# Designing a binder against a type III secretion protein, swap by swap

The target is a type III secretion protein from Pectobacteriaceae; the sequence used may be one domain of it.

Target sequence: MTSTELAAMLERWLNGGTPTLQLDIDGGAVALVRQSSGVACSAAIPLRALPDEPMLARALQLADAAHAQFQDDTAILSLSPQDEQLWLWMRPDADDVMQLCRSLETLLNQRDVWLSLLTPRAKTPVSAPLNLNTLAFLQGERHA

Starting binder sequence: MEELREFLDEALADIARELGDDYRLVDARPLEDEDGELRYLAGLFEDIDTGEEHIILWARRRPR

Backbone model:
């Protein structure tokens, strides 16, 4: 999909009434949602396997470094209970087509970095120092 | 106790600044780093309009 085709699709969506736009960009899911505070943009990190607790611990440790690198443009890292995948989330500064395109480019650049950092190499260390129990949210286990 | 409360207030204020009023907090887990310091939060948020849940993974910024 060309940048011109993306801009036209975004313009049609912005002018239409549908609350959600779902896209597939470079093999990864991308979603835009209209909200009271403006448009929200999300991109799935297309990992080959679902995240486990060591990967979530590693992602949290890397999120600290991500803030240092991307600063005000840093997308929020999230885990979706619905598909059990990691997603990046951001809110564009404005809802016009040019800003949405720029924000999607920024979001997808961060997605590619996250995918590279989270993709296992031949010998991945198993001893994560954190015990998160984050997956308990997905399995319905709560603190009470 | 005051340290945990202050950490949660900081983390939730940061997340709310980004998410705005379109999400509400359902549950949260503060998490320690390898040195035992409170550094991370896993927050379960719900989209107010759709009920869709998201677990926000947040890390406290380092000064520098």
């Amino acid at each position: 999909m060309t940048s011109t085709e993306l801009a036209a699709m975004l313009e049609r969506w912005l002018n239409g009434g549908t609350p959600t736009l779902q896209l597939d960009i470079d093999g990864g899911a991308v979603a835009l949602v209209r909200q009271s505070s403006g448009v929200a943009c999300s991109a799935a990190i297309p990992l080959r396997a679902l995240p486990d607790e060591p990967m979530l611990a590693r992602a949290l440790q890397l999120a600290d470094a991500a803030h240092a690198q991307f600063q005000d443009d840093t997308a929020i890292l999230s885990l979706s209970p619905q598909d059990e995948q990691l997603w990046l989330w951001m809110r564009p500064d404005a809802d016009d087509v040019m800003q949405l395109c720029r924000s999607l480019e920024t979001l997808l650049n961060q997605r590619d970095v996250w995918l590279s950092l989270l993709t296992p190499r031949a010998k991945t260390p198993v001893s994560a120092p954190l015990n998160l129990n984050t997956l308990a949210f997905l399995q319905g286990e709560r603190h009470a | 106790m005051e340290e945990l409360r202050e950490f949660l207030d900081e983390a939730l204020a940061d997340i709310a600044r980004e998410l705005g009023d379109d999400y509400r907090l359902v549950d949260a887990r503060p998490l320690e780093d390898e040195d035992g310091e409170l550094r991370y939060l896993a927050g379960l948020f719900e989209d107010i309009d759709t009920g869709e849940e998201h677990i926000i993974l947040w890390a406290r910024r380092r000064p520098r």

The structures and the binding effects described here, however plausible, are all computed predictions, not measurements.

## Round 1: R39L + A42E

Engagement of the target by the R39L + A42E variant was predicted to wane severely, so the starting design remained the running best. Both positions lie on the binder's second strand. Arg39 had formed a salt bridge with the target's Asp64, while Ala42 had only light contact with the target's Thr134 and Phe137. With both swaps in place, the model no longer settled on a reliable placement, so there were no new contacts to read. Leucine cannot replace the charge pairing that arginine offered Asp64, which may have contributed, but the pair was tested together and the blame can't be divided.

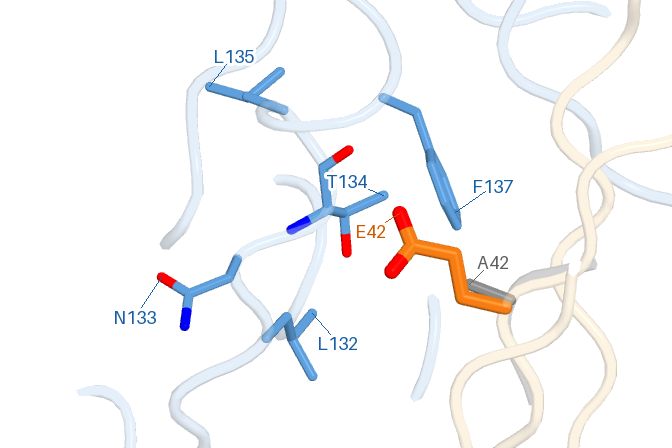
Close-up of A42E laid onto the earlier design's pose, with the old side chain in gray, the new one in orange and the target's Leu132, Asn133, Thr134, Leu135 and Phe137 in blue. These views use one predicted model apiece and draw its polar contacts as dashes; the discussion ignores those that don't recur across predictions.

## Round 2: D33S + A59I

D33S + A59I was evaluated next, and this binder was predicted to bind far more weakly than the running best, which stayed as it was. Asp33, in the loop after the first strand, had grazed the target's Leu130. Ala59, at the end of the third strand, had sat lightly against the target's Leu60, Ala63 and Asp64. Neither new side chain could be placed with confidence. Isoleucine is much bulkier than alanine, so crowding near Ala63 is one possible reason, though this pairing can't separate it from the effect of the loop swap.

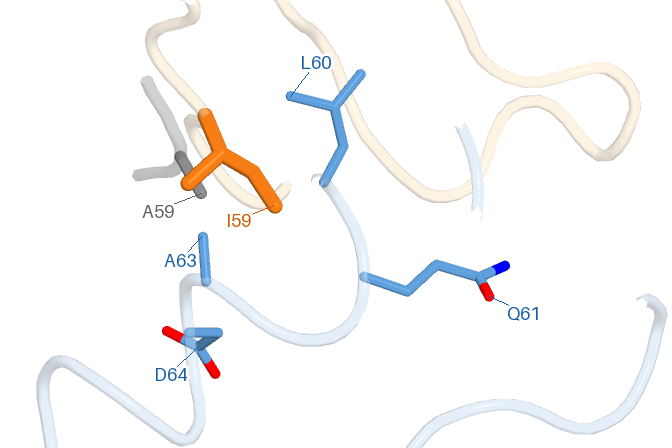
Close-up of A59I with the target's Leu60, Gln61, Ala63 and Asp64.

## Round 3: A42D

The A42D variant was predicted to be a far weaker binder than the running best, and it was set aside. This was a single swap, so the predicted loss belongs to it. Ala42 had made only slight contact with the target's Thr134 and Phe137, and the aspartate version gave no dependable pose. An acidic group gains little from a neighbor as greasy as Phe137, which may be part of the reason. The missing pose leaves that unconfirmed.

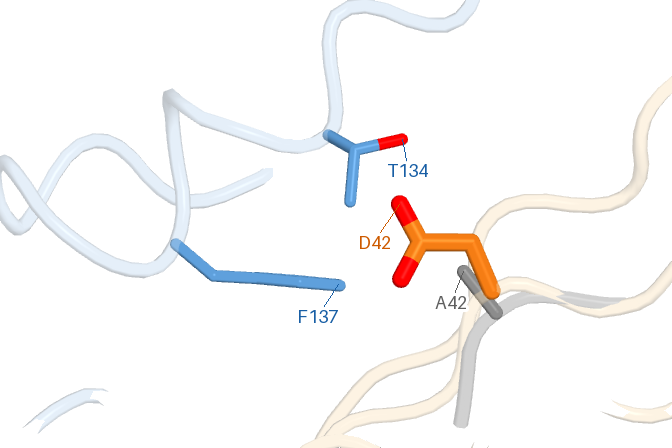
Close-up of A42D laid onto the earlier design's pose, with the target's Thr134 and Phe137.

## Round 4: E32V + R61Y

Binding-wise, the E32V + R61Y variant was predicted to be badly impaired, and the running best did not change. Glu32 sits at the end of the first strand and Arg61 in the tail after the third. Val32 kept the same faint contact with the target's Leu130 that glutamate had made, and Tyr61 still lay against the target's His67, as arginine had. Elsewhere, the binder's Asp22 gained a hydrogen bond to the target's Ser36, while Arg62 lost its packing against Asp64. These modest shifts don't explain so large a predicted drop, and neither swap can be singled out.

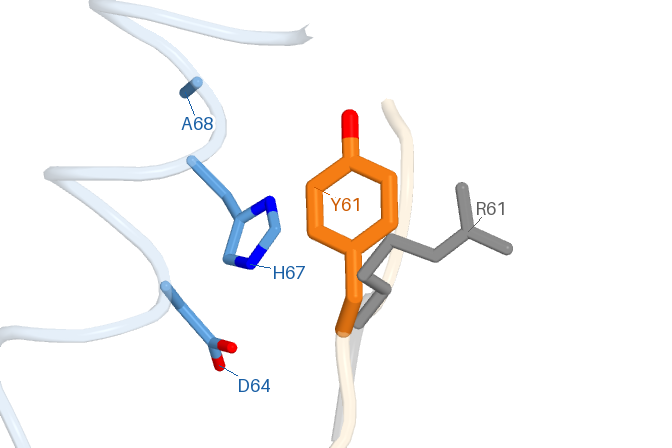
Close-up of R61Y with the target's Asp64, His67 and Ala68.

## Round 5: D47L + A59L

The short version for D47L + A59L: likely much worse binding, with the running best kept. Asp47, on the second strand, had brushed the target's Gln35, and Ala59 had its light contacts with Leu60, Ala63 and Asp64. Once again the model could not place the variant reliably. Leucine gives up the polar character that aspartate could offer Gln35, and it puts more bulk at position 59. Either might have hurt, but the round doesn't show which did.

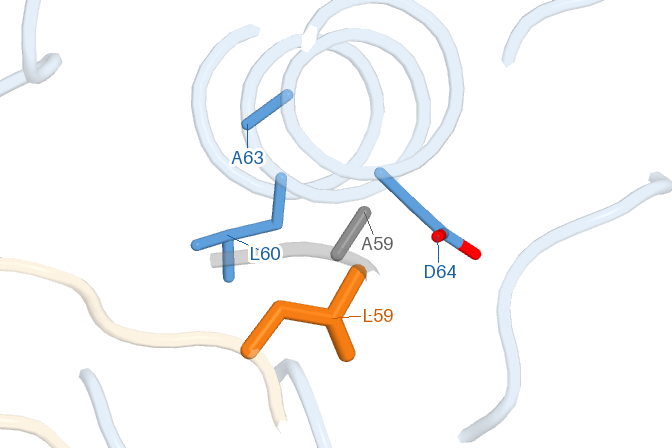
Close-up of A59L with the target's Leu60, Ala63 and Asp64.

## Round 6: L31W

Engagement of the target by the L31W variant was predicted to wane, though a confident pose survived; the swap was not kept. Leu31, on the first strand, had rested against the target's Leu132. Trp31 leaned on Leu60 instead, and several neighboring contacts disappeared: Arg29's hydrogen bond to the backbone of Asn133, Tyr40's packing on Leu130 and Ile55's packing on Phe137. Tryptophan is greasy enough for this surface, but its size probably disturbed an arrangement that leucine had fitted.

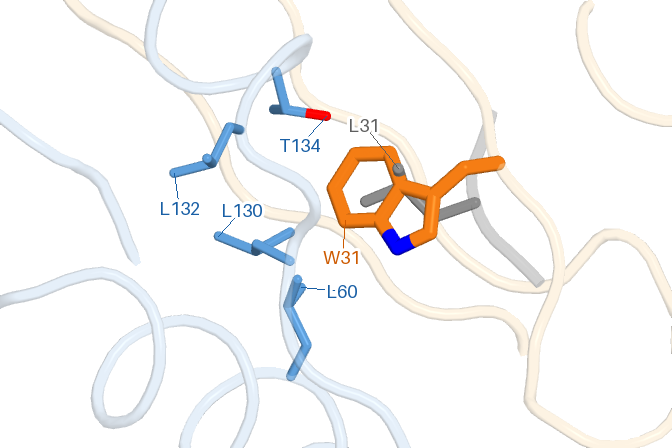
Close-up of L31W with the target's Leu60, Leu130, Leu132 and Thr134.

## Round 7: E53R

E53R was evaluated next, and this binder was predicted to bind more strongly than the running best, so it became the new one. Residue 53 opens the third strand. As glutamate it had packed against the target's Pro81; as arginine it turned to the target's Glu141, lying against it and forming a salt bridge. The likely reason is charge: an acid near Glu141 would be repelled, whereas a base is attracted. As a lone swap, E53R earns the predicted gain by itself.

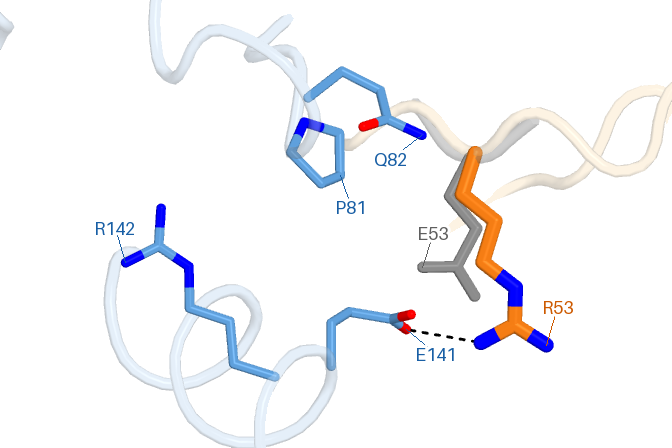
Close-up of E53R with the target's Pro81, Gln82, Glu141 and Arg142.

## Round 8: D27Y + I55L

The D27Y + I55L variant, built on the Arg53 design, was predicted to be a far weaker binder than the running best and was dropped. Asp27, on the first strand, had packed against the target's Phe137. Ile55, on the third, had paired backbone to backbone with the target's Leu79 while its side chain lay among Leu79, Pro81, Phe137 and Leu138. No trustworthy pose emerged with the two swaps. Leucine is as greasy as isoleucine but differently shaped, so a poorer fit in that cluster is possible. The larger Tyr27 is an equally open suspect.

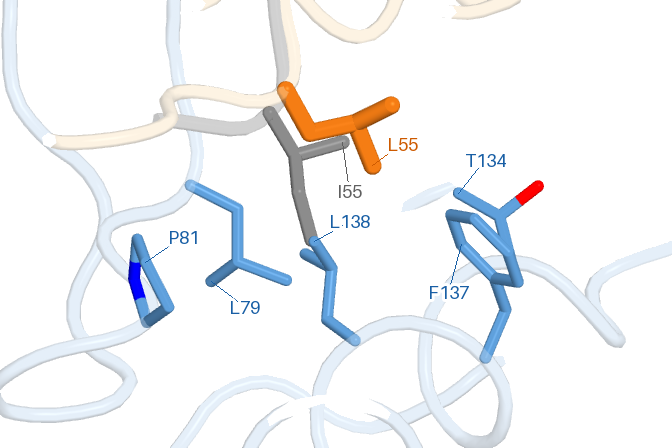
Close-up of I55L with the target's Leu79, Pro81, Thr134, Phe137 and Leu138.

## Round 9: E18R + H54M

Binding-wise, the E18R + H54M variant was predicted to be improved, and both swaps were carried forward into a new running best. Residue 18 is on the first helix. Glu18 had packed on the target's Ile76; Arg18 kept that contact and added a side-chain hydrogen bond to the backbone of Thr74. On the third strand, His54 had touched Leu79 and Pro81 only lightly, whereas Met54 lay firmly against the target's Trp89. Asp22 also gained packing on Ser37. A greasy, flexible methionine suits an aromatic neighbor, and the new hydrogen bond probably helped too, but the swaps arrived together and their shares are unknown.

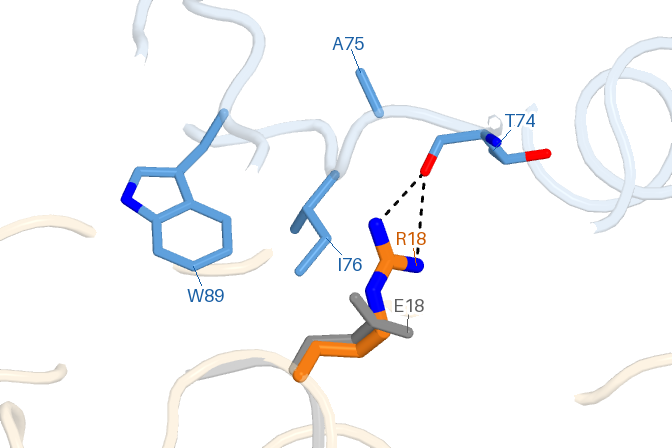
Close-up of E18R with the target's Thr74, Ala75, Ile76 and Trp89.

## Round 10: D21P

The short version for D21P: likely no real change, and the running best stayed without it. Asp21 sits in the loop between the first helix and the first strand, where it only skimmed the target's Ser37. Pro21 did the same. With so little contact before or after, the flat prediction is unsurprising: this side chain seems to contribute little to the interface.

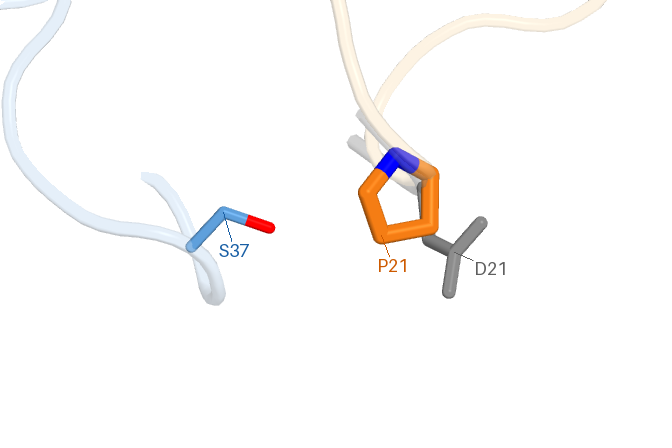
Close-up of D21P with the target's Ser37.

## Round 11: A59I

Engagement of the target by the A59I variant was predicted to wane, and alanine was retained. Here the swap stood alone, and the pose held. Ile59 made fuller contact with the target's Ala63 and Asp64 than alanine's light touch, and Asp22 picked up packing on Ser36. More contact nevertheless came with weaker predicted binding. Part of the new greasy surface faces Asp64, a charged residue that offers it little, which may be why the added bulk didn't pay.

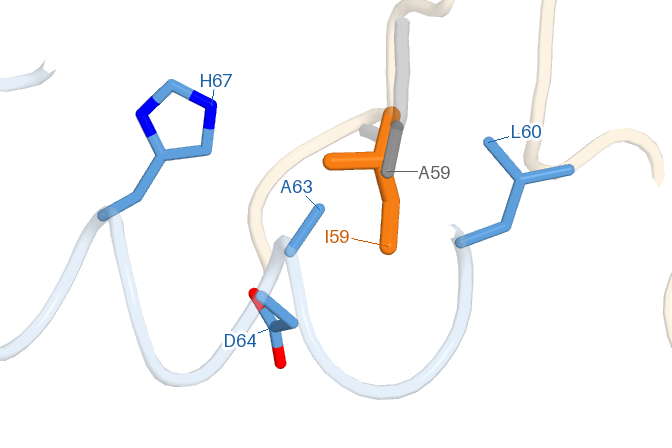
Close-up of A59I with the target's Leu60, Ala63, Asp64 and His67.

## Round 12: R62Y

R62Y was evaluated next, and this binder was predicted to bind about as strongly as the running best, which was left unchanged. Arg62, in the tail, had packed against the target's Asp64 and formed a salt bridge with it. Tyr62 kept only a glancing contact. Losing a charge pair at so little predicted cost suggests that this one, perhaps exposed to water in the flexible tail, contributes little overall.

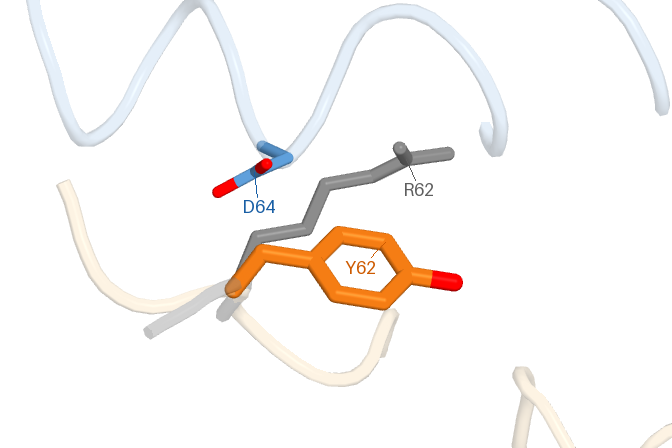
Close-up of R62Y with the target's Asp64.

## Round 13: R29E + R61P

The R29E + R61P variant was predicted to be a weaker binder than the running best, and neither swap was kept. Arg29, on the first strand, had packed on the target's Phe137; Glu29 kept that contact and added Thr134. In the tail, Arg61 had packed on His67, while Pro61 merely grazed Asp64. The binder's Leu31 also lost its hold on Leu132. The loss of those greasy and tail contacts may account for the decline, but the round can't say which swap caused it.

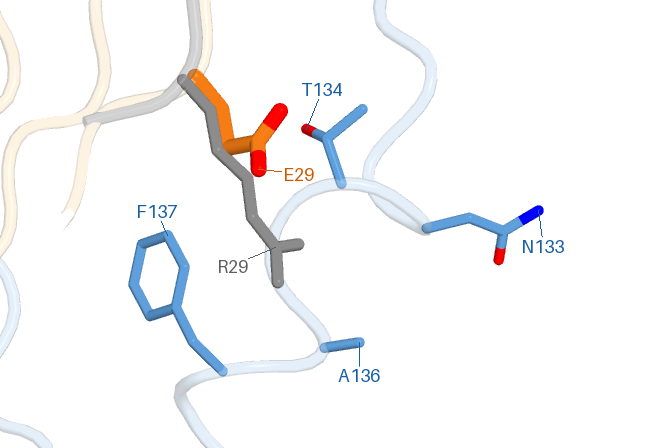
Close-up of R29E with the target's Asn133, Thr134, Ala136 and Phe137.

## Round 14: D22G + I56M

Binding-wise, the D22G + I56M variant was predicted to be severely impaired, so the running best stood. Asp22, in the loop before the first strand, had been busy: a salt bridge with the target's Arg91, hydrogen bonds to Ser37 and to the backbone of Ser36 and Ser37, and packing on Gln35 and Ser37. Gly22 kept only a hydrogen bond from its own backbone to Ser37. On the third strand, Met56 held Ile76 and added Trp89, while Leu31 lost Leu132. The missing carboxylate is the likeliest reason, though I56M was never tested apart from it.

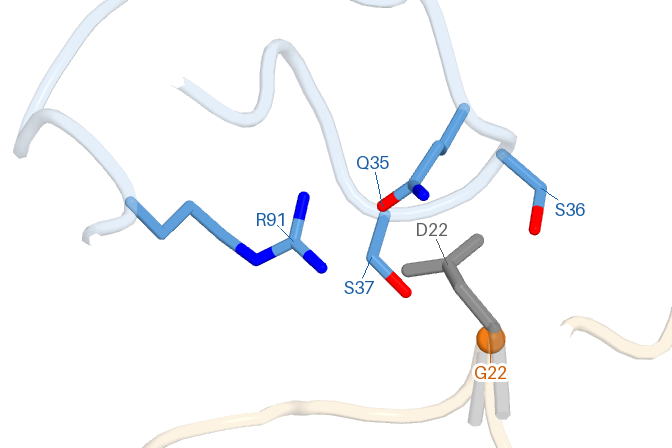
Close-up of D22G with the target's Gln35, Ser36, Ser37 and Arg91.

## Round 15: D27E + R60V

The short version for D27E + R60V: likely worse binding, and the running best was kept. Glu27 packed on the target's Phe137 just as aspartate had. In the tail, Arg60's faint contact with Asp64 vanished with valine. Other contacts were gained: Glu34 hydrogen-bonded to Gln61, Trp58 packed on Ile76 and Ala59 on Asp64. On contacts alone this looks no poorer, so the predicted decline remains unexplained, as does each swap's part in it.

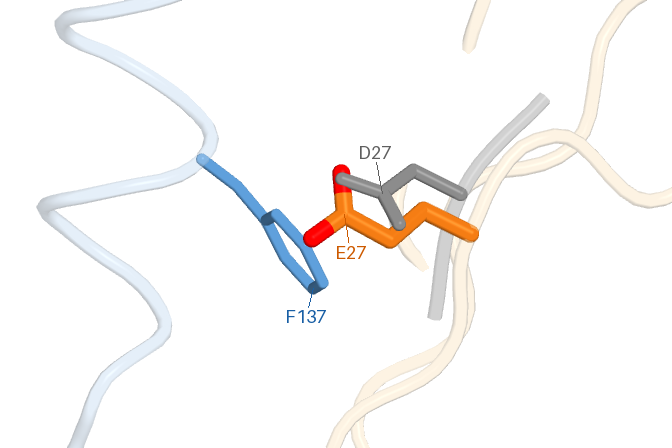
Close-up of D27E with the target's Phe137.

## Round 16: A42E

Engagement of the target by the A42E variant was predicted to persist essentially unchanged, and alanine stayed in place. Ala42's slight contact with the target's Phe137 became an equally slight one with Leu60. Asp22 gained packing on Ser36 and Leu57 on Leu60, while Arg53 lost its backbone hydrogen bond to Gln82. These small gains and losses may simply have offset one another. Glutamate was tolerated here, unlike aspartate in the earlier background; the contacts don't show whether the longer side chain or the changed background made the difference.

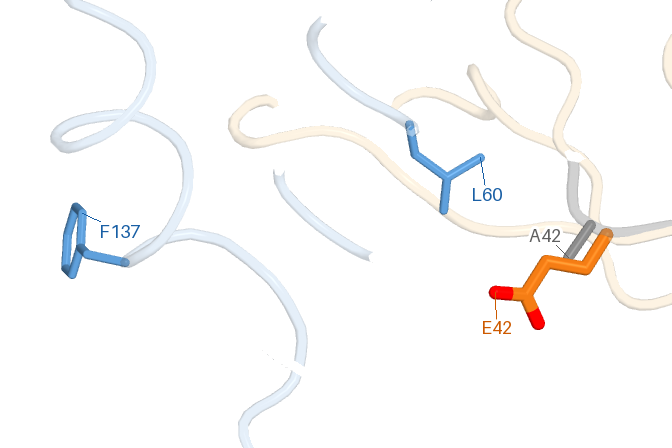
Close-up of A42E with the target's Leu60 and Phe137.

## The final design

The overall best was the design carrying E53R, E18R and H54M, predicted to bind better than the start.

Final binder sequence: MEELREFLDEALADIARRLGDDYRLVDARPLEDEDGELRYLAGLFEDIDTGERMIILWARRRPR

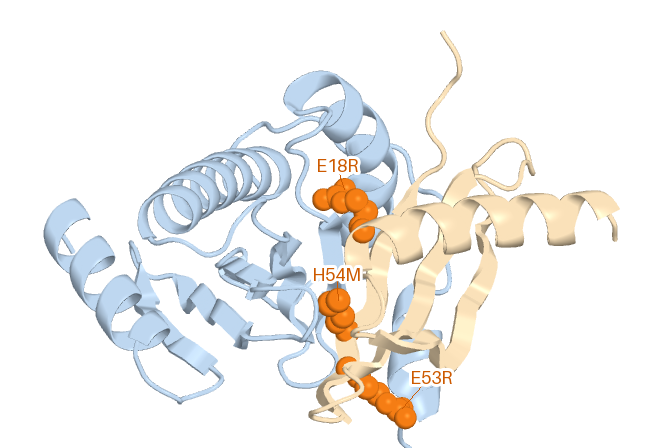
The whole final complex, with the target in pale blue, the binder in pale orange and the side chains that differ from the start as orange spheres.

## What this target wants from a binder

The predictions favor a binder that answers the target's charges and keeps compact, greasy side chains along its strands. The clearest case is position 53, where a basic residue meets Glu141. At position 22, an acid serves Arg91 and the Ser36–Ser37 stretch, and losing it coincided with a large predicted drop, though alongside another swap. Position 18 suits arginine, which reaches the backbone of Thr74 while still covering Ile76, and position 54 suits methionine against Trp89; those two were only tested together.

In the middle of the sheet, leucine at 31 is favored over tryptophan. Isoleucine at 55 sits well among Leu79, Pro81 and Phe137, and its replacement by leucine fared badly, but only in company with D27Y. Position 59 is best left as alanine: isoleucine alone was predicted to weaken binding, and both larger residues did poorly in combinations.

Position 42 calls for caution with aspartate, while glutamate looked neutral in the later design. Positions 21 and 62 appear tolerant, at least of the single swaps tried. Arg39's salt bridge with Asp64 is worth keeping, although its loss was never tested alone. Above all, extra contact isn't a goal in itself: Ile59 touched more of the target, yet was predicted to bind it less well.